The target was a nucleotidyltransferase-like protein from Spirosoma.

Target sequence: MTDEQFLSEVKRTVLAIDPQAEIWLFGSRARGDSRPDSDWDFLIFTQNDLSGGKRWLFSDEFAELGIETGQAISSIVYPKQSRSKYAVTELYQNVVAEGRQL

Starting nanobody, numbered sequentially rather than by an antibody scheme: QVQLVESGGGLVQAGGSLRLSCAASGRSIRFYVMGWFRQAPGKEREFVAVVFRSSRNTDYAHSVKGRFTISRDNAKNTVYLQMNSLKPEDTAVYYCAVILALSRSGENNYWGQGTQVTVSS

This is the structural model for those sequences.
Amino acid sequence: MTDEQFLSEVKRTVLAIDPQAEIWLFGSRARGDSRPDSDWDFLIFTQNDLSGGKRWLFSDEFAELGIETGQAISSIVYPKQSRSKYAVTELYQNVVAEGRQL
Amino acid sequence: QVQLVESGGGLVQAGGSLRLSCAASGRSIRFYVMGWFRQAPGKEREFVAVVFRSSRNTDYAHSVKGRFTISRDNAKNTVYLQMNSLKPEDTAVYYCAVILALSRSGENNYWGQGTQVTVSS
């Protein structure tokens, strides 16, 4: 499986949960300094409700995809409706500064 | 359902060190992004450190970078925060988290009950 095929599977998986989600790749895979065993790090913006157990949905789907593909997948999810509030946070800024939107 | 229990807090003099532990149960942490946040009196909870799936894939708040080290031991289902060169401004309740959403307040994360760290001058 090529990197582009893998990213297509990631995108398909996310958009099946929220067709309007935004997906950002960050970390070493986005910088271009990754190793073959490096994480695939994703930041997701969703309009979906994240209350209760629903906040696990993206992470659980990525755990399954990671098992199927043999890839280490990390994800962090932001509510779209609160983006401007989160955009000023240090963690968000560190992550997005090197990110690439899928 | 996940439970997180922090330990290792206490009183320490400025320049000192502490190591915090976060024991997780109910879910294996090996699949998830883990982190530490802290809350000082009268302030909002703030990001401290994050470790992704790989133990070497980490990031830190600027105020603690170079002084604090986050690590994970997936076999023990435990996350650690090694805090060195502590300063009075590091005084806070420290919370372990499963990081599902990144927010200033951490609204969408699962939290432990916290452990108090007090750094005296």
């Amino acid at each position: 499986m090529t990197d582009e095929q893998f990213l297509s599977e990631v995108k398909r998986t996310v958009l099946a949960i929220d067709p309007q989600a935004e997906i950002w790749l960050f970390g070493s895979r986005a910088r271009g300094d990754s190793r073959p065993d490096s994480d695939w790090d994703f930041l997701i913006f969703t309009q979906n409700d994240l209350s209760g157990g629903k906040r696990w949905l993206f992470s659980d789907e990525f755990a399954e995809l990671g098992i199927e593909t043999g890839q280490a997948i990390s994800s962090i999810v932001y509510p779209k409706q609160s983006r401007s509030k989160y955009a000023v946070t240090e963690l968000y800024q560190n992550v997005v500064a090197e990110g690439r939107q899928l | 359902q996940v439970q997180l229990v922090e330990s290792g807090g206490g009183l320490v003099q400025a320049g000192g060190s502490l190591r915090l532990s976060c024991a997780a149960s109910g879910r294996s942490i090996r699949f998830y992004v883990m982190g530490w946040f802290r809350q000082a009196p009268g302030k909002e909870r703030e990001f401290v450190a994050v470790v992704f799936r790989s133990s070497r894939n980490t990031d830190y708040a600027h105020s603690v970078k170079g002084r604090f080290t986050i690590s994970r031991d997936n076999a023990k289902n435990t996350v650690y925060l090694q805090m060195n060169s502590l300063k009075p401004e590091d005084t806070a309740v420290y919370y372990c988290a499963v990081i599902l959403a990144l927010s200033r307040s951490g609204e969408n994360n699962y939290w432990g009950q916290g452990t108090q760290v007090t750094v005296s001058s």

All structures and effects on binding described here were computed, not measured.

## Variant 1: L100I

All told, the L100I variant was predicted to bind about as well as the starting template. In the binder's CDR3, Leu100 packed against target Arg55 and Trp56 and shared a backbone hydrogen bond with Val77. Isoleucine lost the Trp56 contact, but new contacts elsewhere, with target Tyr78 and Lys85, may have compensated. Leu100 stayed.

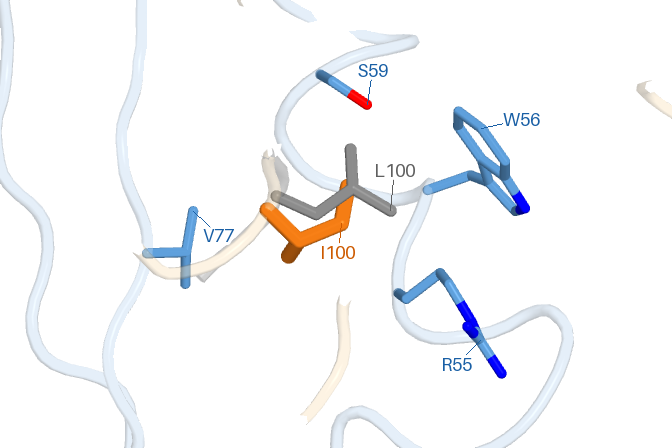
L100I near target Arg55, Trp56 and Val77, with the old side chain gray, the new one orange and target residues blue. The close-ups each come from a single predicted structure, whose polar contacts are dashed; some don't hold up in repeat predictions, and the text doesn't count them.

## Variant 2: R53I, A101I, E107L, N108Y

I'd call R53I, A101I, E107L and N108Y together a winner for predicted binding. In CDR2, Ile53 kept the arginine's packing on target Ala72 and Ser74 but lost hydrogen bonds to Ile73 and Ser74. In CDR3, Ile101 packed against target Leu50, Arg55, Val77 and Pro79, and Tyr108 against Leu50 and Ser51, where the smaller originals had only grazed the surface. Leu107 made little contact. Added nonpolar packing plausibly helped, though no change could be credited alone. This became the template.

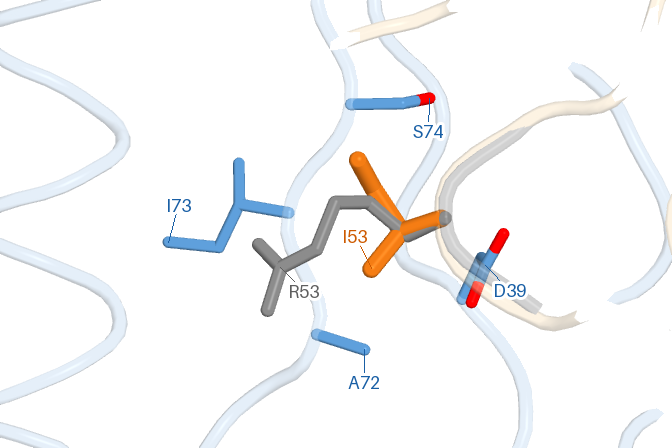
R53I beside target Asp39, Ala72, Ile73 and Ser74.

## Variant 3: V98I, L102Q, Y108H, Y110S

The CDR3 set V98I, L102Q, Y108H and Y110S was worth a look, because it severely impaired predicted binding. Ile98 still met target Trp56, but polar Gln102 lost the leucine's packing on Ile76 and Leu91. His108 gave up target Leu50 and Ser51, and Ser110 gave up Trp56. Both hydrogen-bonded to target Arg55, apparently a poor exchange for the lost packing. The template stood.

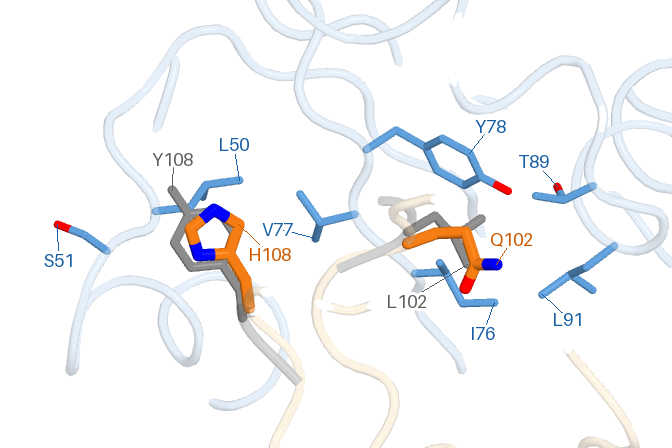
L102Q and Y108H with target Leu50, Ser51, Ile76, Tyr78 and Leu91.

## Variant 4: I101V

All told, the I101V variant bound more strongly in the model. Valine kept the packing on target Leu50, Val77 and Pro79 and dropped only Arg55. The smaller branched side chain may have fitted this nonpolar patch more comfortably. Val101 joined the template.

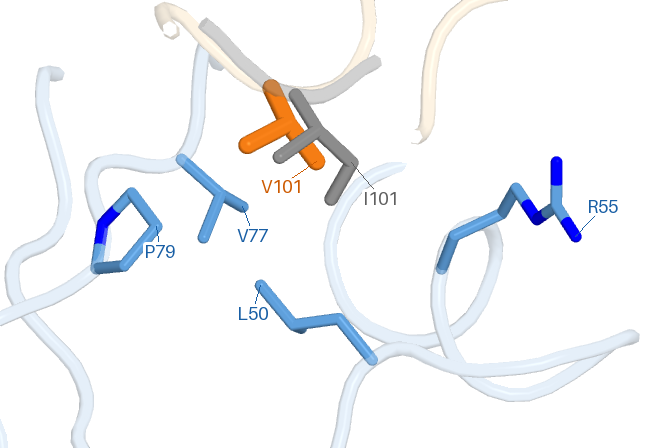
I101V among target Leu50, Arg55, Val77 and Pro79.

## Variant 5: R27S, F52L, N57H, I99L

I'd call R27S, F52L, N57H and I99L a heavy collective loss for predicted binding. In the template, CDR1's Arg27 formed a salt bridge with target Asp60. In CDR2, Phe52 packed on target Phe26 and Ser74, and Asn57 hydrogen-bonded to Asp39 and Asp41. CDR3's Ile99 rested on target Ile76. The variant could not be placed reliably, leaving the cause unresolved, and was dropped.

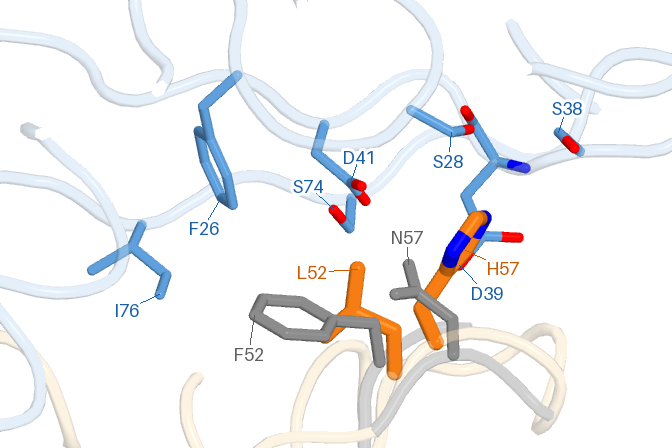
F52L and N57H, overlaid on the template's pose, near target Phe26, Asp39, Asp41 and Ser74.

## Variant 6: L102M

L102M merited a look, because it weakened predicted binding. Leu102 packed against target Ile76, Tyr78, Leu91 and Tyr92. Methionine kept the backbone hydrogen bond to target Val77 but lost Tyr92, suggesting that leucine's branched shape filled this hydrophobic site better than a flexible chain. Leu102 stayed.

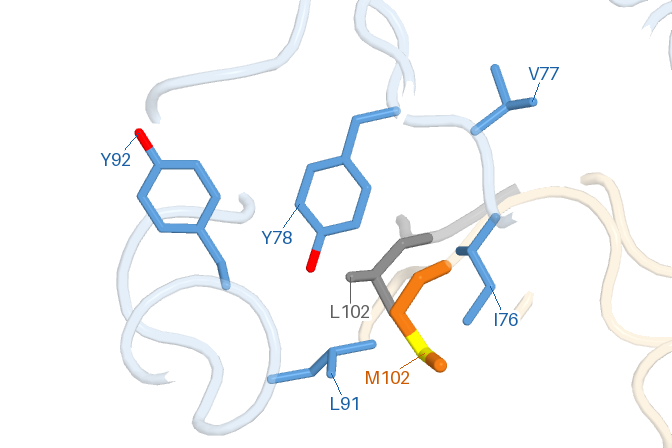
L102M among target Ile76, Tyr78, Leu91 and Tyr92.

## Variant 7: F52R

All told, the F52R variant was predicted to bind far more weakly, and it had no dependable pose. A charged, flexible arginine was probably a poor substitute for the ring against target Phe26, even with target aspartates nearby. Phe52 was retained.

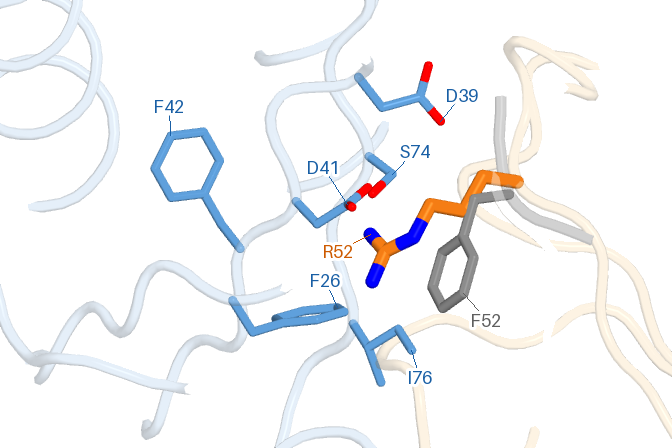
F52R, overlaid on the template's pose, near target Phe26, Asp39, Asp41 and Ser74.

## Variant 8: R27G, I53V, L102I, S103L

I'd call R27G, I53V, L102I and S103L a major setback for predicted binding. Glycine removed the side chain that bridged to target Asp60, while the changes at 53 and 102 reshaped packed residues. Ser103 had only brushed target Tyr86. With no trustworthy pose, the effects could not be separated. None was kept.

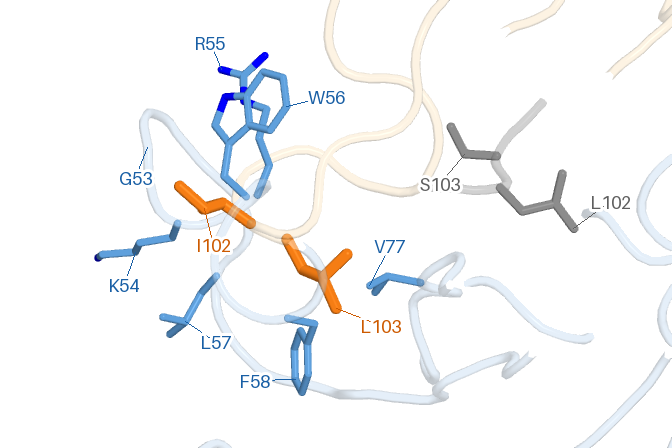
L102I and S103L, overlaid on the template's pose, with target Arg55, Trp56 and Val77.

## Variant 9: F52Y, I53L, N57R, V101G

The combination F52Y, I53L, N57R and V101G was worth a look, because it sharply reduced predicted binding. It altered the CDR2 residues facing target Phe26, Ala72 and Asp39 and removed the valine side chain from the Leu50 patch. Any of these might have mattered, since no reliable pose emerged. The template was unchanged.

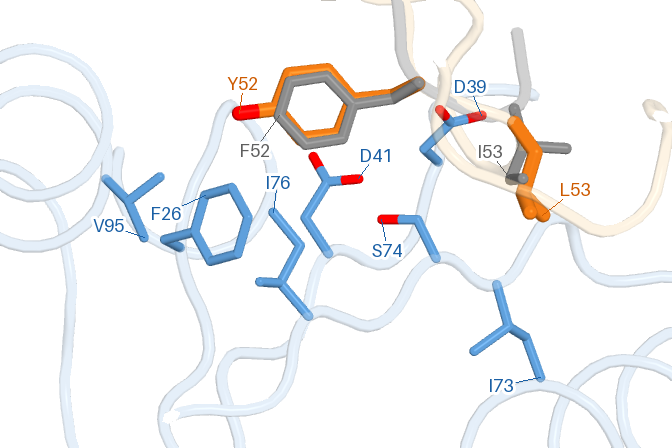
F52Y and I53L, overlaid on the template's pose, near target Phe26, Asp39 and Ser74.

## Variant 10: Y110V

All told, the Y110V variant was predicted to bind more strongly. Tyr110 had packed on target Arg55 and Trp56 and hydrogen-bonded to the latter. Valine kept only the Trp56 packing, so the contacts did not explain the gain, although a compact nonpolar group may have sat more easily there. Val110 entered the template.

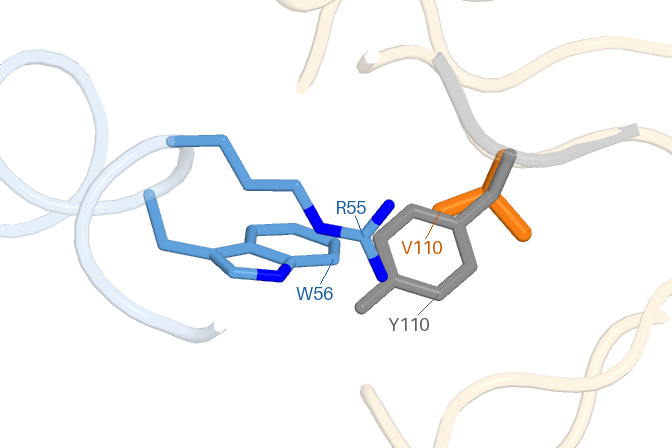
Y110V beside target Arg55 and Trp56.

## Variant 11: F52N

I'd call F52N a severe loss for predicted binding. No credible pose was found. Small, polar asparagine fared as arginine had, suggesting that the nonpolar ring against target Phe26 and Ser74 was important. Phe52 stayed.

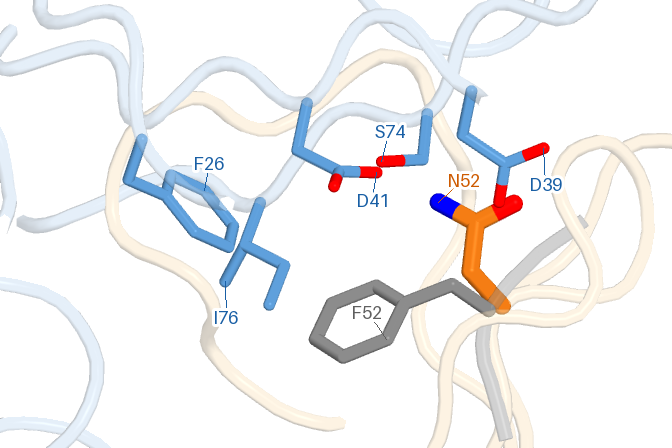
F52N, overlaid on the template's pose, near target Phe26 and Ser74.

## Variant 12: I53R

I53R deserved a look, because restoring the original arginine hardly moved predicted binding. Both residues packed on target Ala72 and made a backbone hydrogen bond to Asp39, while arginine traded packing on Ser74 for Asp39. The gain in variant 2 therefore probably came from CDR3. Ile53 remained.

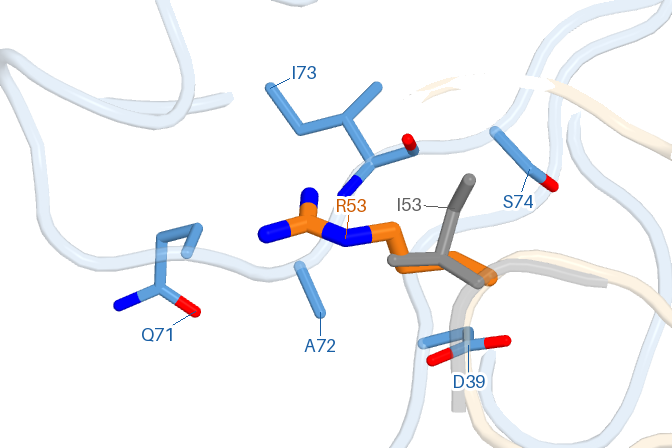
I53R beside target Asp39, Ala72 and Ser74.

## Variant 13: Y32R, F52L, D59Y, Y108I

All told, the variant with Y32R, F52L, D59Y and Y108I was expected to bind far more weakly. CDR1's Tyr32 had packed on target Trp56 and Ser59 and hydrogen-bonded to Asp60, and CDR2's Asp59 had hydrogen-bonded to target Asn94. Both were replaced, along with the rings facing target Phe26 and Leu50. The pose was too uncertain to apportion blame, and the template stood.

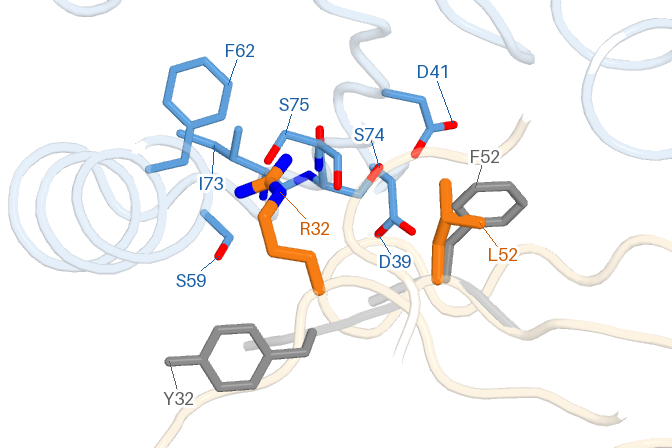
Y32R and F52L, overlaid on the template's pose, near target Asp39, Ser59 and Ser74.

## Variant 14: L100F

I'd call L100F a large step down in predicted binding. Phenylalanine kept the contacts with target Arg55, Trp56 and Val77. Elsewhere, however, binder Phe47 and Val50 lost their packing on target Leu91, and binder Asp59 its packing on Asn94. The bulky ring may have shifted the nanobody, at a cost that new contacts with target Ile76, Tyr78 and Tyr86 did not repay. Leu100 stayed.

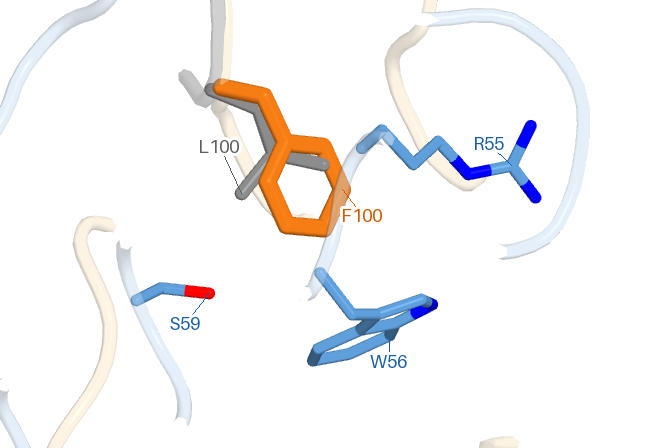
L100F beside target Arg55, Trp56 and Ser59.

## Variant 15: R27Q, F31I, Y32V, N109T

The set R27Q, F31I, Y32V and N109T was worth a look, because it greatly impaired predicted binding. CDR1 lost the charge and hydroxyl that engaged target Asp60, and the Phe31 ring that lay on Ala63 and Ile67. Binder Asn109 had been peripheral. Disruption of CDR1 seemed the likelier cause, but the pose was unreliable. Nothing was carried forward.

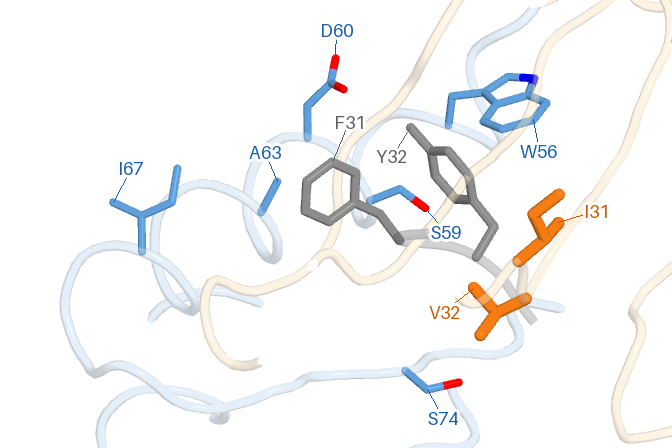
Y32V and F31I with target Trp56, Asp60, Ala63 and Ile67.

## Variant 16: N57S

All told, the N57S variant bound more weakly in the model. Asparagine had hydrogen-bonded to target Asp39 and Asp41, whereas serine, probably too short, scarcely reached them. New contacts from other binder residues to target Ser74 did not make up the loss. Asn57 was kept.

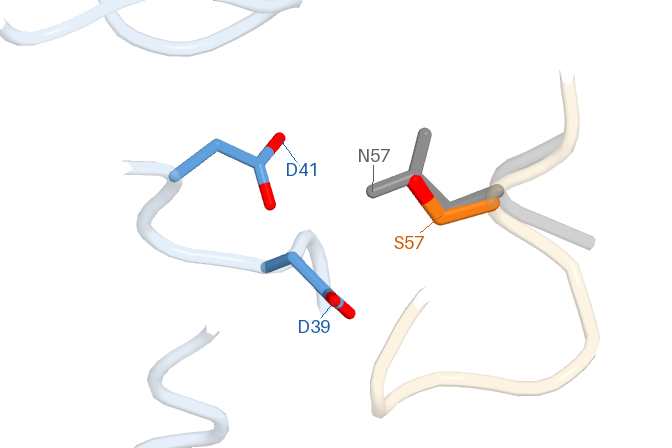
N57S facing target Asp39 and Asp41.

## Variant 17: Y32W, S54N, R56G, L100I

I'd call Y32W, S54N, R56G and L100I a steep loss for predicted binding, with no convincing pose. Removing binder Arg56 should have relieved repulsion from target Arg35, and L100I alone had been neutral. Suspicion fell on the larger ring at 32 or on an altered CDR2 backbone, where Ser54 had hydrogen-bonded to target Asp39, but neither was isolated. The template stood.

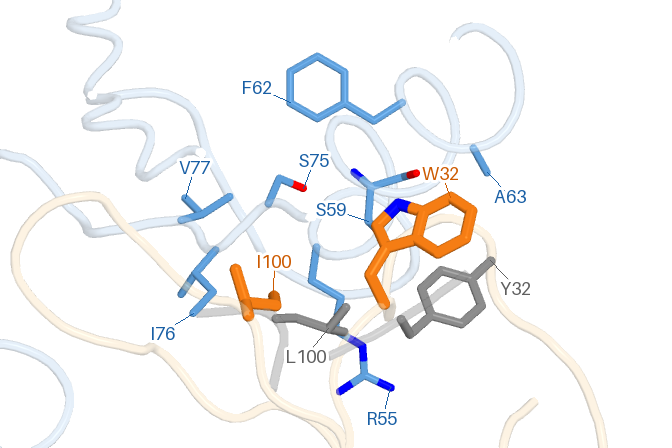
Y32W and L100I, overlaid on the template's pose, near target Arg55, Ser59 and Val77.

## The resulting design

Variant 10 was the best overall, carrying R53I, A101V, E107L, N108Y and Y110V. It had a confidently modelled interface and was predicted to bind far better than the starting nanobody.

Final sequence: QVQLVESGGGLVQAGGSLRLSCAASGRSIRFYVMGWFRQAPGKEREFVAVVFISSRNTDYAHSVKGRFTISRDNAKNTVYLQMNSLKPEDTAVYYCAVILVLSRSGLYNVWGQGTQVTVSS

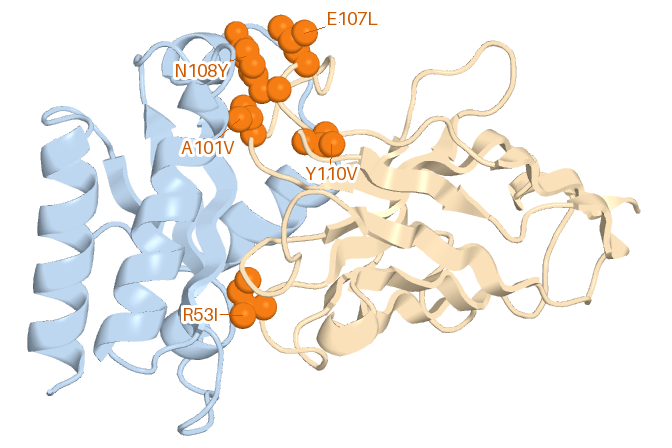
The final complex, with the target pale blue, the binder pale orange and side chains that differ from the start as orange spheres.

The predictions favored a CDR3 that paired its backbone with target Val77 and presented closely fitted nonpolar side chains. Leucine or isoleucine suited position 100, against target Arg55, and leucine suited 102, among Ile76, Tyr78, Leu91 and Tyr92. Valine did best at 101, on the target's Leu50 patch, and at 110, on Trp56.

In CDR2, they favored the Phe52 ring against target Phe26 and the Asn57 amide reaching Asp39 and Asp41, while position 53 accepted isoleucine or arginine. Binder Arg27, Phe31 and Tyr32, along the target's Trp56 helix, and Tyr108 also seemed worth keeping, though they were changed only in groups.

The changes to avoid were a charged or small polar residue at 52, a shorter side chain at 57, a bulky ring at 100 and methionine at 102. Fit appeared to matter more than size, since both single changes that improved predicted binding made a side chain smaller.